# Mutating a nanobody against a secretion sorting domain

Our target was a secretion system C-terminal sorting domain-containing protein from Ignavibacteriota.

Target sequence: MKFYLEQNYPNPFNPSTTIEYKIPDDSFVSLIVYDILGREVKTLVNQQQKPGSYKVLMDGGSLASGTYFYRINYGNKIISRKMLLIK

Starting nanobody, numbered sequentially along the chain: QVQLVESGGGLVQAGGSLRLSCAASGRTSSIAIMGWFRQAPGKEREFVAAIDWDSGFTYYADSVKGRFTISRDNAKNTVYLQMNSLKPEDTAVYYCAALSLQEESTSGGLEFYWGQGTQVTVSS

Structure prediction before any mutation:
Amino acid sequence: MKFYLEQNYPNPFNPSTTIEYKIPDDSFVSLIVYDILGREVKTLVNQQQKPGSYKVLMDGGSLASGTYFYRINYGNKIISRKMLLIK
Amino acid sequence: QVQLVESGGGLVQAGGSLRLSCAASGRTSSIAIMGWFRQAPGKEREFVAAIDWDSGFTYYADSVKGRFTISRDNAKNTVYLQMNSLKPEDTAVYYCAALSLQEESTSGGLEFYWGQGTQVTVSS
Repeated sequence: MKFYLEQNYPNPFNPSTTIEYKIPDDSFVSLIVYDILGREVKTLVNQQQKPGSYKVLMDGGSLASGTYFYRINYGNKIISRKMLLIK
Repeated sequence: QVQLVESGGGLVQAGGSLRLSCAASGRTSSIAIMGWFRQAPGKEREFVAAIDWDSGFTYYADSVKGRFTISRDNAKNTVYLQMNSLKPEDTAVYYCAALSLQEESTSGGLEFYWGQGTQVTVSS
């Protein structure tokens, strides 16, 4: 199993989408959502996790329509992807 | 790894118009967002407008809504800012910015790149 961050589905989304990722080893994991100005707008995951596949709900109900980025940190590795909220 | 070159700044009377251009080169396939910031003397750099490179979704600061229009030409890797109904308070150095998305990184995955800036001066 390798470290991987899936593209969210659905995309575009309204107002919720699912983000999947895979962790190969026991590690501290953070999954944070940013706006186009680089500001943190949501924290979806911030905890120690065992190896496995994870699904996380992203609820954009309180956010404005537009582009957001979600970034996962696993140890010192980072993957980022873009998602589009259309209300 | 993205270079940004602005053009189109200058001196204009209040009520006038200017069109800024910013051409991107280098690793342009990683560009997710392009946009404009500005900095007036003695003030902090502030957001003006941005466009999602793929979807065309646009964003504007409240102070420029209805007066400024951002657009893009993806074939030329270029973003434009049409500035109408200019006011003395729009006087600033305007910086083109690009937000790059790097899928895997030890440093962040999201990286801002900046142009050198172009002066816009609006006289009353």

Every structure here, and every gain, loss or tie, was computed rather than measured.

## I33P/E103P

We began with I33P in CDR1 and E103P in CDR3, and predicted binding was much weaker. Binder E103 had formed a salt bridge with target R81 and a backbone hydrogen bond with target S80. Proline, lacking both a charge and an amide hydrogen, kept neither. Binder P33 still touched target I36 and F69 but lost T67. The starting design remained the template, our best design so far.

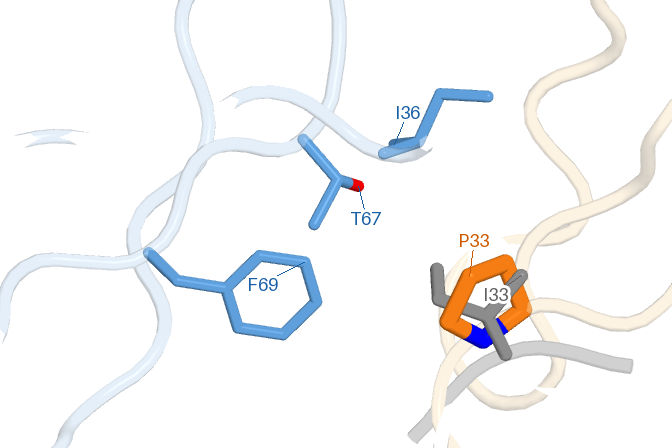
I33P beside target I36, T67 and F69, with the old side chain gray, the new one orange and target residues blue. The close-ups each come from a single predicted structure, whose polar contacts are dashed; some don't hold up in repeat predictions, and the text doesn't count them.

## A32E/Q102G/L110I/E111Y

Next came A32E in CDR1 with Q102G/L110I/E111Y in CDR3, which improved predicted binding. Binder E32 kept alanine's contact with target F69 and added a salt bridge to K82. Binder I110 also stayed on F69 while reaching target Y34. Neither G102 nor Y111 made a lasting contact, although binder G108 gained backbone bonds with target I78 and S80. Charge pairing and broader hydrophobic contact may both have helped, and all four mutations entered the template.

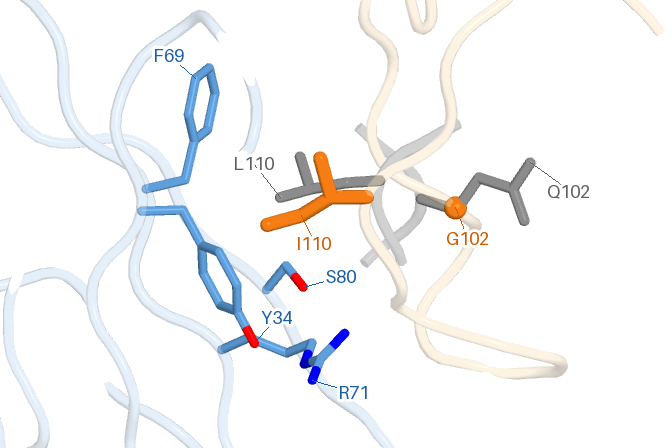
L110I and Q102G with target Y34, F69, R71 and S80.

## Y59I/L101H

The calculation strongly disfavored Y59I in CDR2 with L101H in CDR3. Binder Y59 had rested against target I36 and G66 and hydrogen-bonded to T67, while binder L101 lay across target F69, S80 and R81. Isoleucine cannot supply tyrosine's hydrogen bonds, and histidine is more polar than leucine. The model found no reliable bound arrangement, so either explanation is tentative. We kept the template.

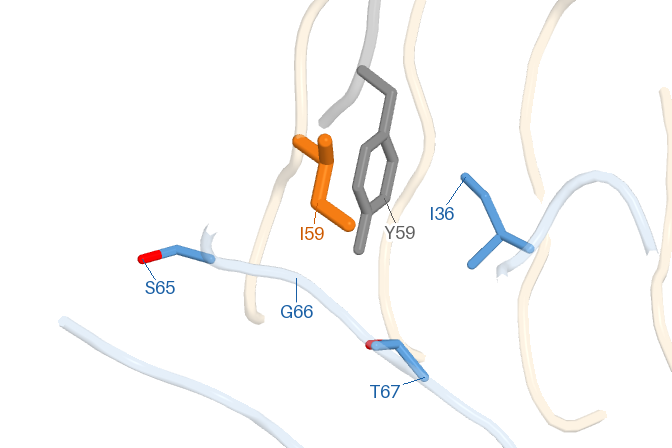
Y59I with target I36, S65, G66 and T67.

## G108I/G109I

Replacing two CDR3 glycines, G108I/G109I, left predicted binding essentially unchanged. Binder I108 preserved the backbone bonds to target I78 and S80 and added contact with I79, while I109 found no steady partner. Elsewhere, binder I110 traded target Y34 for S80. Gains and losses perhaps cancelled, and the glycines stayed.

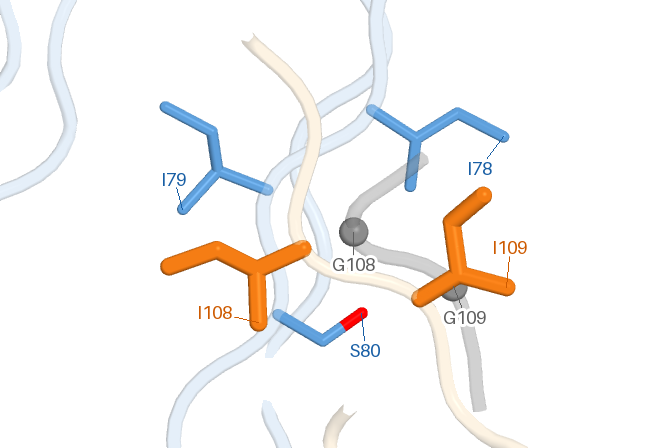
G108I and G109I near target I78, I79 and S80.

## D52N/Y59F/G108L/G109S

With D52N/Y59F in CDR2 and G108L/G109S in CDR3, the nanobody was far less likely to bind, by the model. Binder D52 and Y59 had both hydrogen-bonded to target T67, and D52 also paired with K82. Asparagine removes that charge, and phenylalanine removes tyrosine's hydroxyl. Those losses are plausible causes, but without a trustworthy pose we could not separate them from the glycine replacements. Nothing was carried forward.

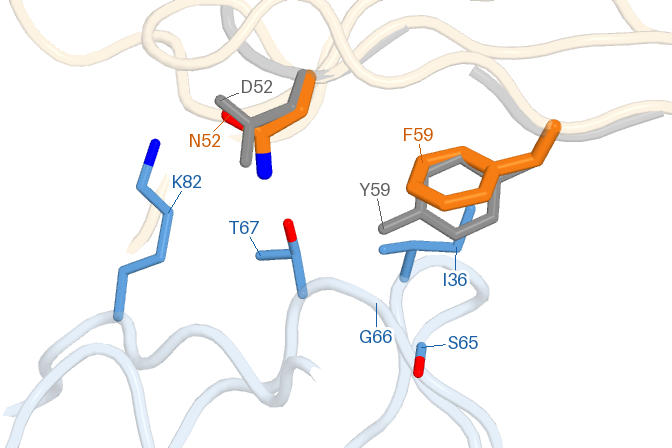
Y59F and D52N, laid onto the earlier design's pose, with target I36, G66, T67 and K82.

## E32D/L99N

The pair E32D in CDR1 and L99N in CDR3 was predicted to be very harmful. The shorter binder D32 still touched target K82 but lost the salt bridge and the contact with F69. Binder L99 had sat against target I36 and F69, whereas N99 only grazed F69. A polar amide probably suits that hydrophobic patch poorly. The template stood.

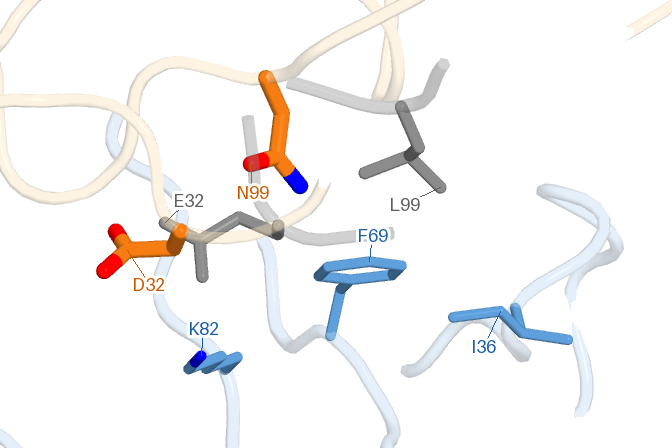
E32D and L99N with target I36, F69 and K82.

## S55G/L101G/G108R/F112W

This step combined S55G in CDR2 with L101G/G108R/F112W in CDR3, and predicted binding fell sharply. The nanobody shifted on the target. Binder G101, with no side chain, gave up leucine's hold on target F69 and R81. Binder R108 exchanged backbone bonds with target I78 and S80 for one with R71, and W112 left target L37 and G38 for S80. Binder position 55 lost only a glancing contact. With so much moving, no single cause stood out, and we retained the template.

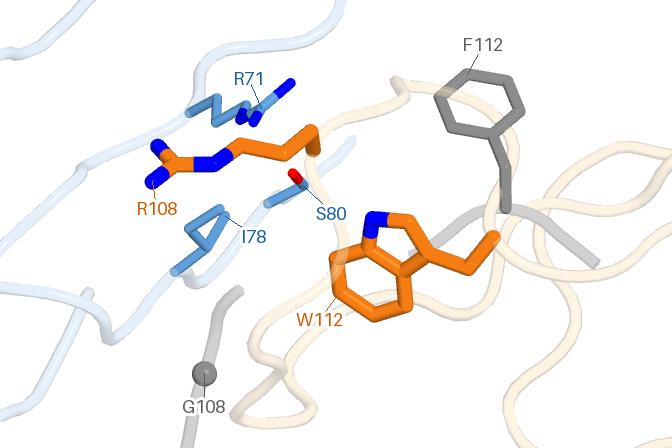
F112W and G108R near target R71, I78 and S80, with the old binder laid onto the new pose.

## G109K/F112H

Predicted binding was also much weaker with G109K/F112H in CDR3. Binder F112 had covered target L37 and G38, but the more polar histidine made no steady contact. Binder K109 merely brushed target R71, a like charge. Lost hydrophobic contact or repulsion could have contributed, and both mutations were dropped.

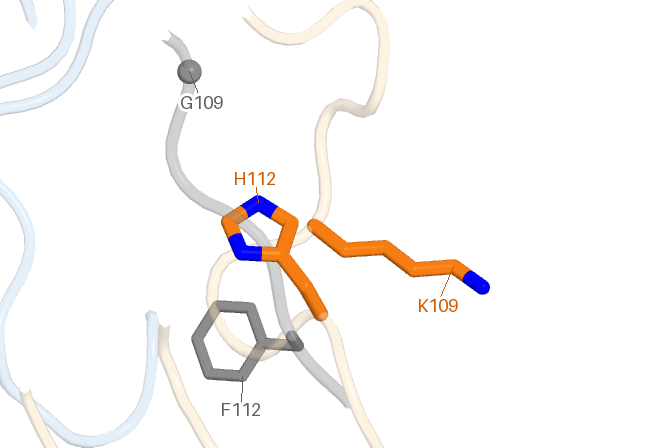
F112H and G109K, with the old binder laid onto the new pose and no target residue close enough to draw.

## E32D/G109T

The calculation heavily disfavored E32D in CDR1 paired with G109T in CDR3. This time binder D32 kept the salt bridge to target K82, yet again lost F69. Binder T109 had no lasting partner, and neighboring G108 lost a backbone bond to target S80. Retaining the charge pair was evidently insufficient, so glutamate's reach or the loop's shape may have mattered. The template was unchanged.

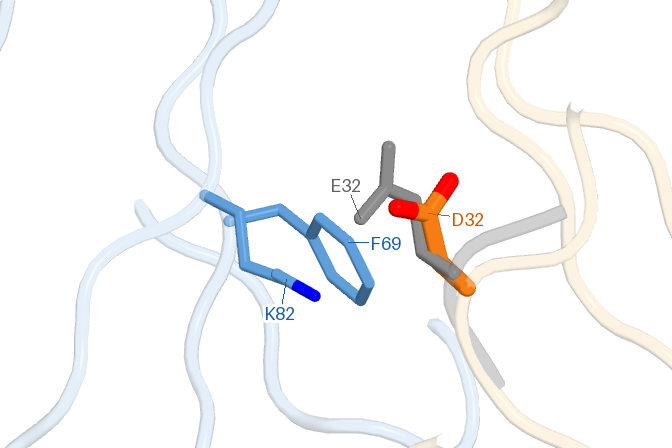
E32D with target F69 and K82.

## I33V/L99P

I33V in CDR1 with L99P in CDR3 made predicted binding stronger. Both smaller side chains kept target F69 but released I36, and V33 also released T67. Around them, binder A50 picked up target I36, D52 settled against K82, and F57 reached L84. The contacts alone do not explain the gain, though proline may have steadied CDR3 while remaining nonpolar. This became the template.

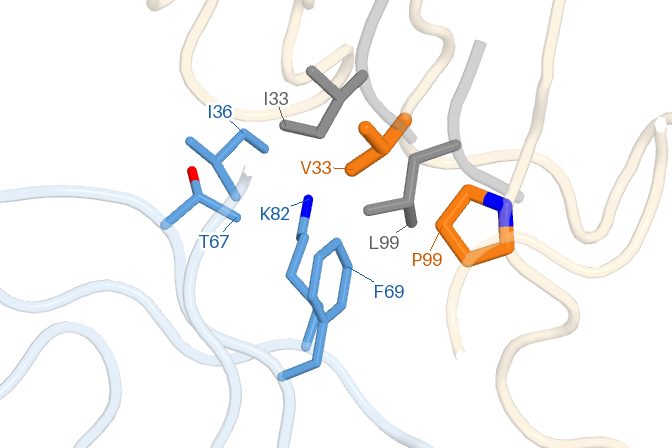
I33V and L99P with target I36, T67, F69 and K82.

## D54E/S100H

D54E in CDR2 and S100H in CDR3 were predicted to be harmless, with no clear benefit. Binder E54 made the same salt bridge to target K82 as aspartate had, and H100, like serine, only skimmed target S80. Similar contacts fit the similar outcome, and we did not adopt the pair.

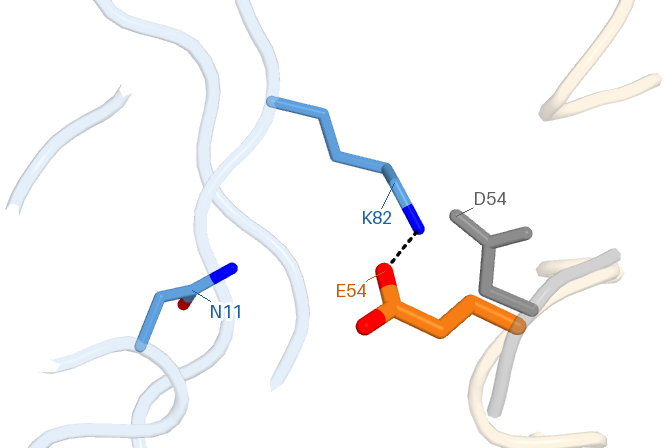
D54E with target N11 and K82.

## D54W/Y59I/P99L/Y111V

Predicted binding was greatly reduced by D54W/Y59I in CDR2 with P99L/Y111V in CDR3. Binder W54 could not form a salt bridge with target K82. Binder I59 kept only target I36, losing G66 and the hydrogen bonds to T67, while L99 stayed on F69. In this template, binder Y111 hydrogen-bonded to the backbone of target I36, and valine lost that too. Removing these polar links probably hurt, and the variant was set aside.

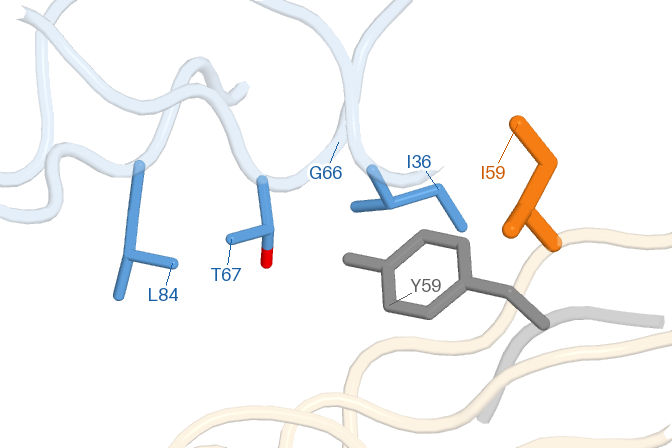
Y59I with target I36, G66, T67 and L84.

## L101W/G102S

With L101W/G102S in CDR3, predicted binding was about the same. Binder W101 kept leucine's contacts with target F69, S80 and R81, reached K82, and took over backbone bonding to S80 from position 102. The loop rearranged its other bonds along that strand, and binder E104 lost its salt bridge to target K77. A large ring could apparently fit here, but the template stayed.

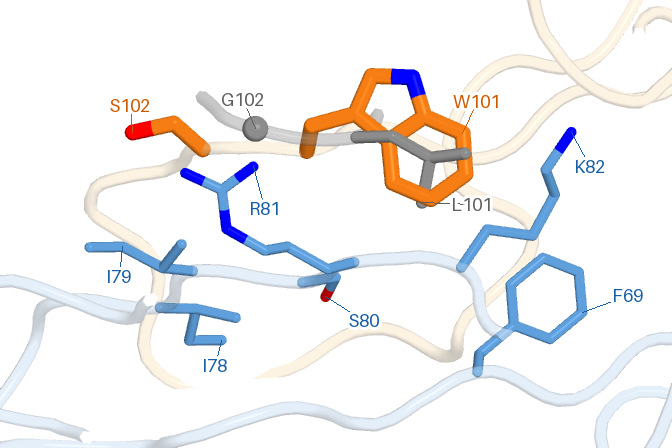
L101W and G102S with target F69, I78, I79, S80, R81 and K82.

## V33P/S105P

Two prolines, V33P in CDR1 and S105P in CDR3, made the nanobody less likely to bind, by the model. Binder P33 held target F69 and added I36. Binder P105, however, lost serine's backbone hydrogen bond with target I78. Proline may be ill suited to pairing with this strand, although position 33 could share responsibility. Neither was kept.

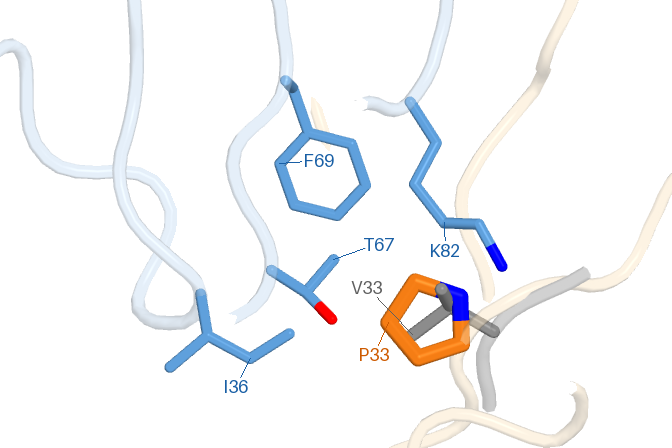
V33P with target I36, T67, F69 and K82.

## V33I/P99L/L101I/Y111T

V33I in CDR1 with P99L/L101I/Y111T in CDR3 was strongly disfavored by the calculation. Binder I33 regained target I36 and T67, while L99 and I101 preserved their predecessors' contacts. But binder T111 lost the hydrogen bond to target I36, and G102 lost its backbone bond to S80. Restored packing apparently did not compensate, so the template held.

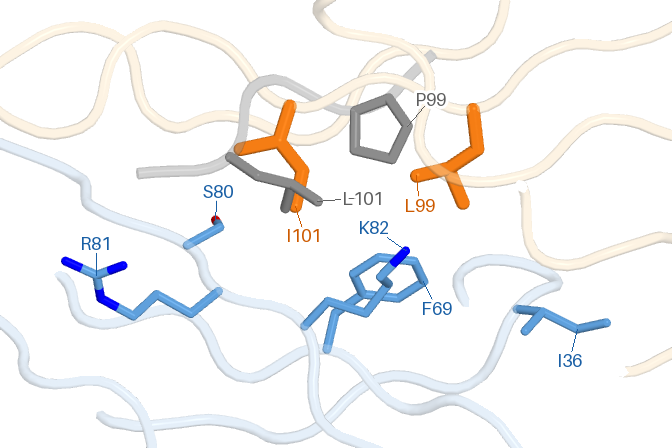
L101I and P99L with target I36, F69, S80, R81 and K82.

## S55Q/S105I

S55Q in CDR2 with S105I in CDR3 was predicted to be helpful. Binder I105 kept the backbone bond with target I78 and added side-chain contact with it, plausibly because two isoleucines can bury hydrophobic surface together. Binder Q55 only brushed target I86, as serine had brushed L84. The gain came despite binder D54 losing its salt bridge to target K82. Both mutations joined the template.

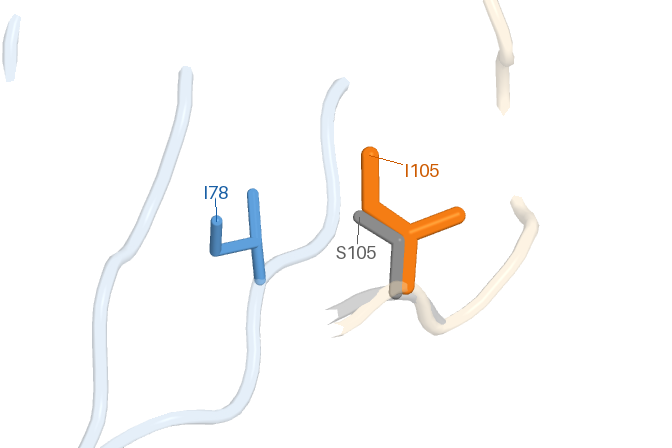
S105I beside target I78.

## G108S/Y111E

Predicted binding became far weaker with G108S/Y111E in CDR3. The pose moved, and binder S108 lost glycine's backbone bond to target R71. Binder E111 made no steady contact where tyrosine had bonded to target I36. Glutamate may be a poor substitute beside that hydrophobic loop, though this step did not isolate it. We stayed with the template.

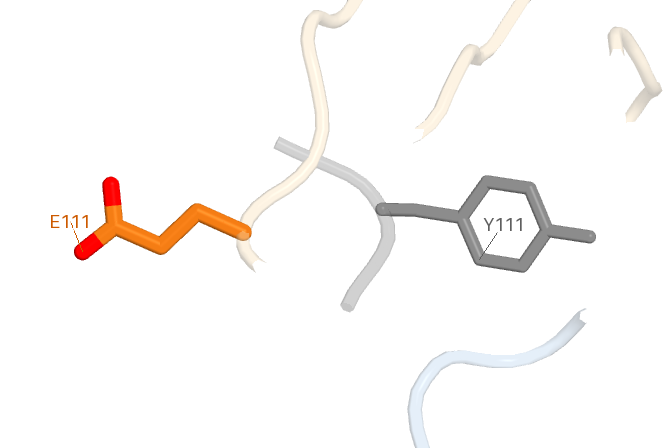
Y111E, with the old binder laid onto the new pose and no target residue close enough to draw.

## E104T/I110V

E104T/I110V in CDR3 reduced predicted binding. Binder T104 still touched target K77 but lacked the charge for a salt bridge. The shorter binder V110 retained target Y34 and F69 and no longer reached R71. Either loss might explain the decline, and the pair was not retained.

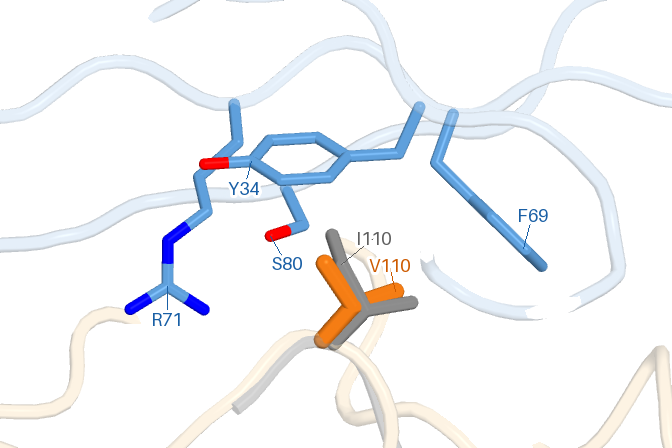
I110V with target Y34, F69, R71 and S80.

## D52T/L101Y

The calculation strongly disfavored D52T in CDR2 with L101Y in CDR3. Binder T52 touched target T67 but lost both the hydrogen bond to it and the salt bridge to K82. Binder Y101 kept target F69 while losing S80 and R81. Since tryptophan had been tolerated at 101, bulk alone seemed an unlikely cause, and the missing aspartate was a reasonable suspect. The template stood.

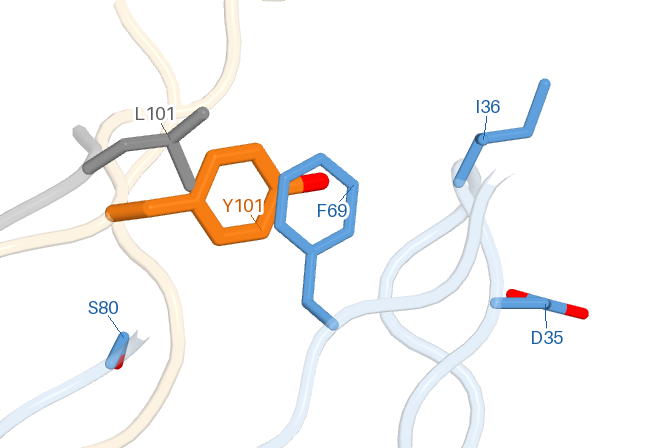
L101Y near target D35, I36, F69 and S80, with the old binder laid onto the new pose.

## The resulting design

The best design carried A32E/I33V/S55Q/L99P/Q102G/S105I/L110I/E111Y. Its predicted binding was much stronger than the starting nanobody's, and its interface was modelled with confidence.

Final sequence: QVQLVESGGGLVQAGGSLRLSCAASGRTSSIEVMGWFRQAPGKEREFVAAIDWDQGFTYYADSVKGRFTISRDNAKNTVYLQMNSLKPEDTAVYYCAAPSLGEEITSGGIYFYWGQGTQVTVSS

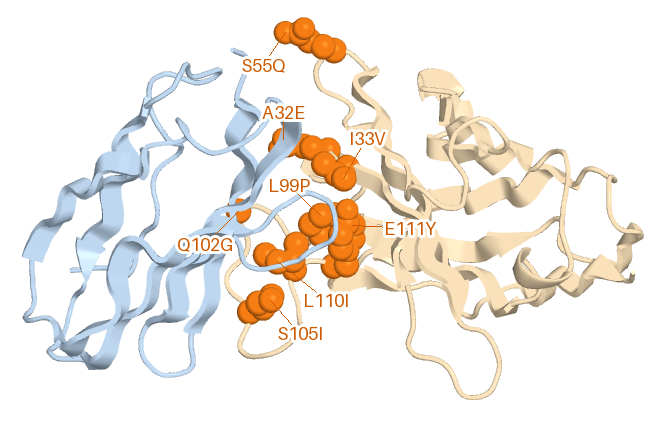
The final complex, with the target pale blue, the binder pale orange and side chains that differ from the start as orange spheres.

## What this target wants from a binder

Because the mutations came in groups, these preferences are inferences. The predictions favored nonpolar side chains around target F69, supplied by binder V33, P99, L101 and I110. Binder A50 and framework F47 covered target I36 and L37, and binder F57 covered target L84 and I86.

Around that core, the predictions favored specific polar partners: binder Y59 and D52 for target T67, binder E32 and D52 for target K82, and binder E104 for target K77. Binder D54's salt bridge appeared dispensable. The calculations also favored tyrosine at binder 111, bonded to the backbone of target I36, and a CDR3 whose backbone paired with target I78 and S80, with isoleucine at 105 adding hydrophobic contact.

By the model, the things to avoid were replacing binder Y59 or Y111, neutralizing D52, shortening E32 to aspartate, and putting a polar side chain at 99. Replacing binder F112, G108 or G109 never came with a gain. Proline depended on its place: it belonged to a favored design at binder 99, but to disfavored ones at 33 and at 103 and 105, where backbone bonds to the target were lost.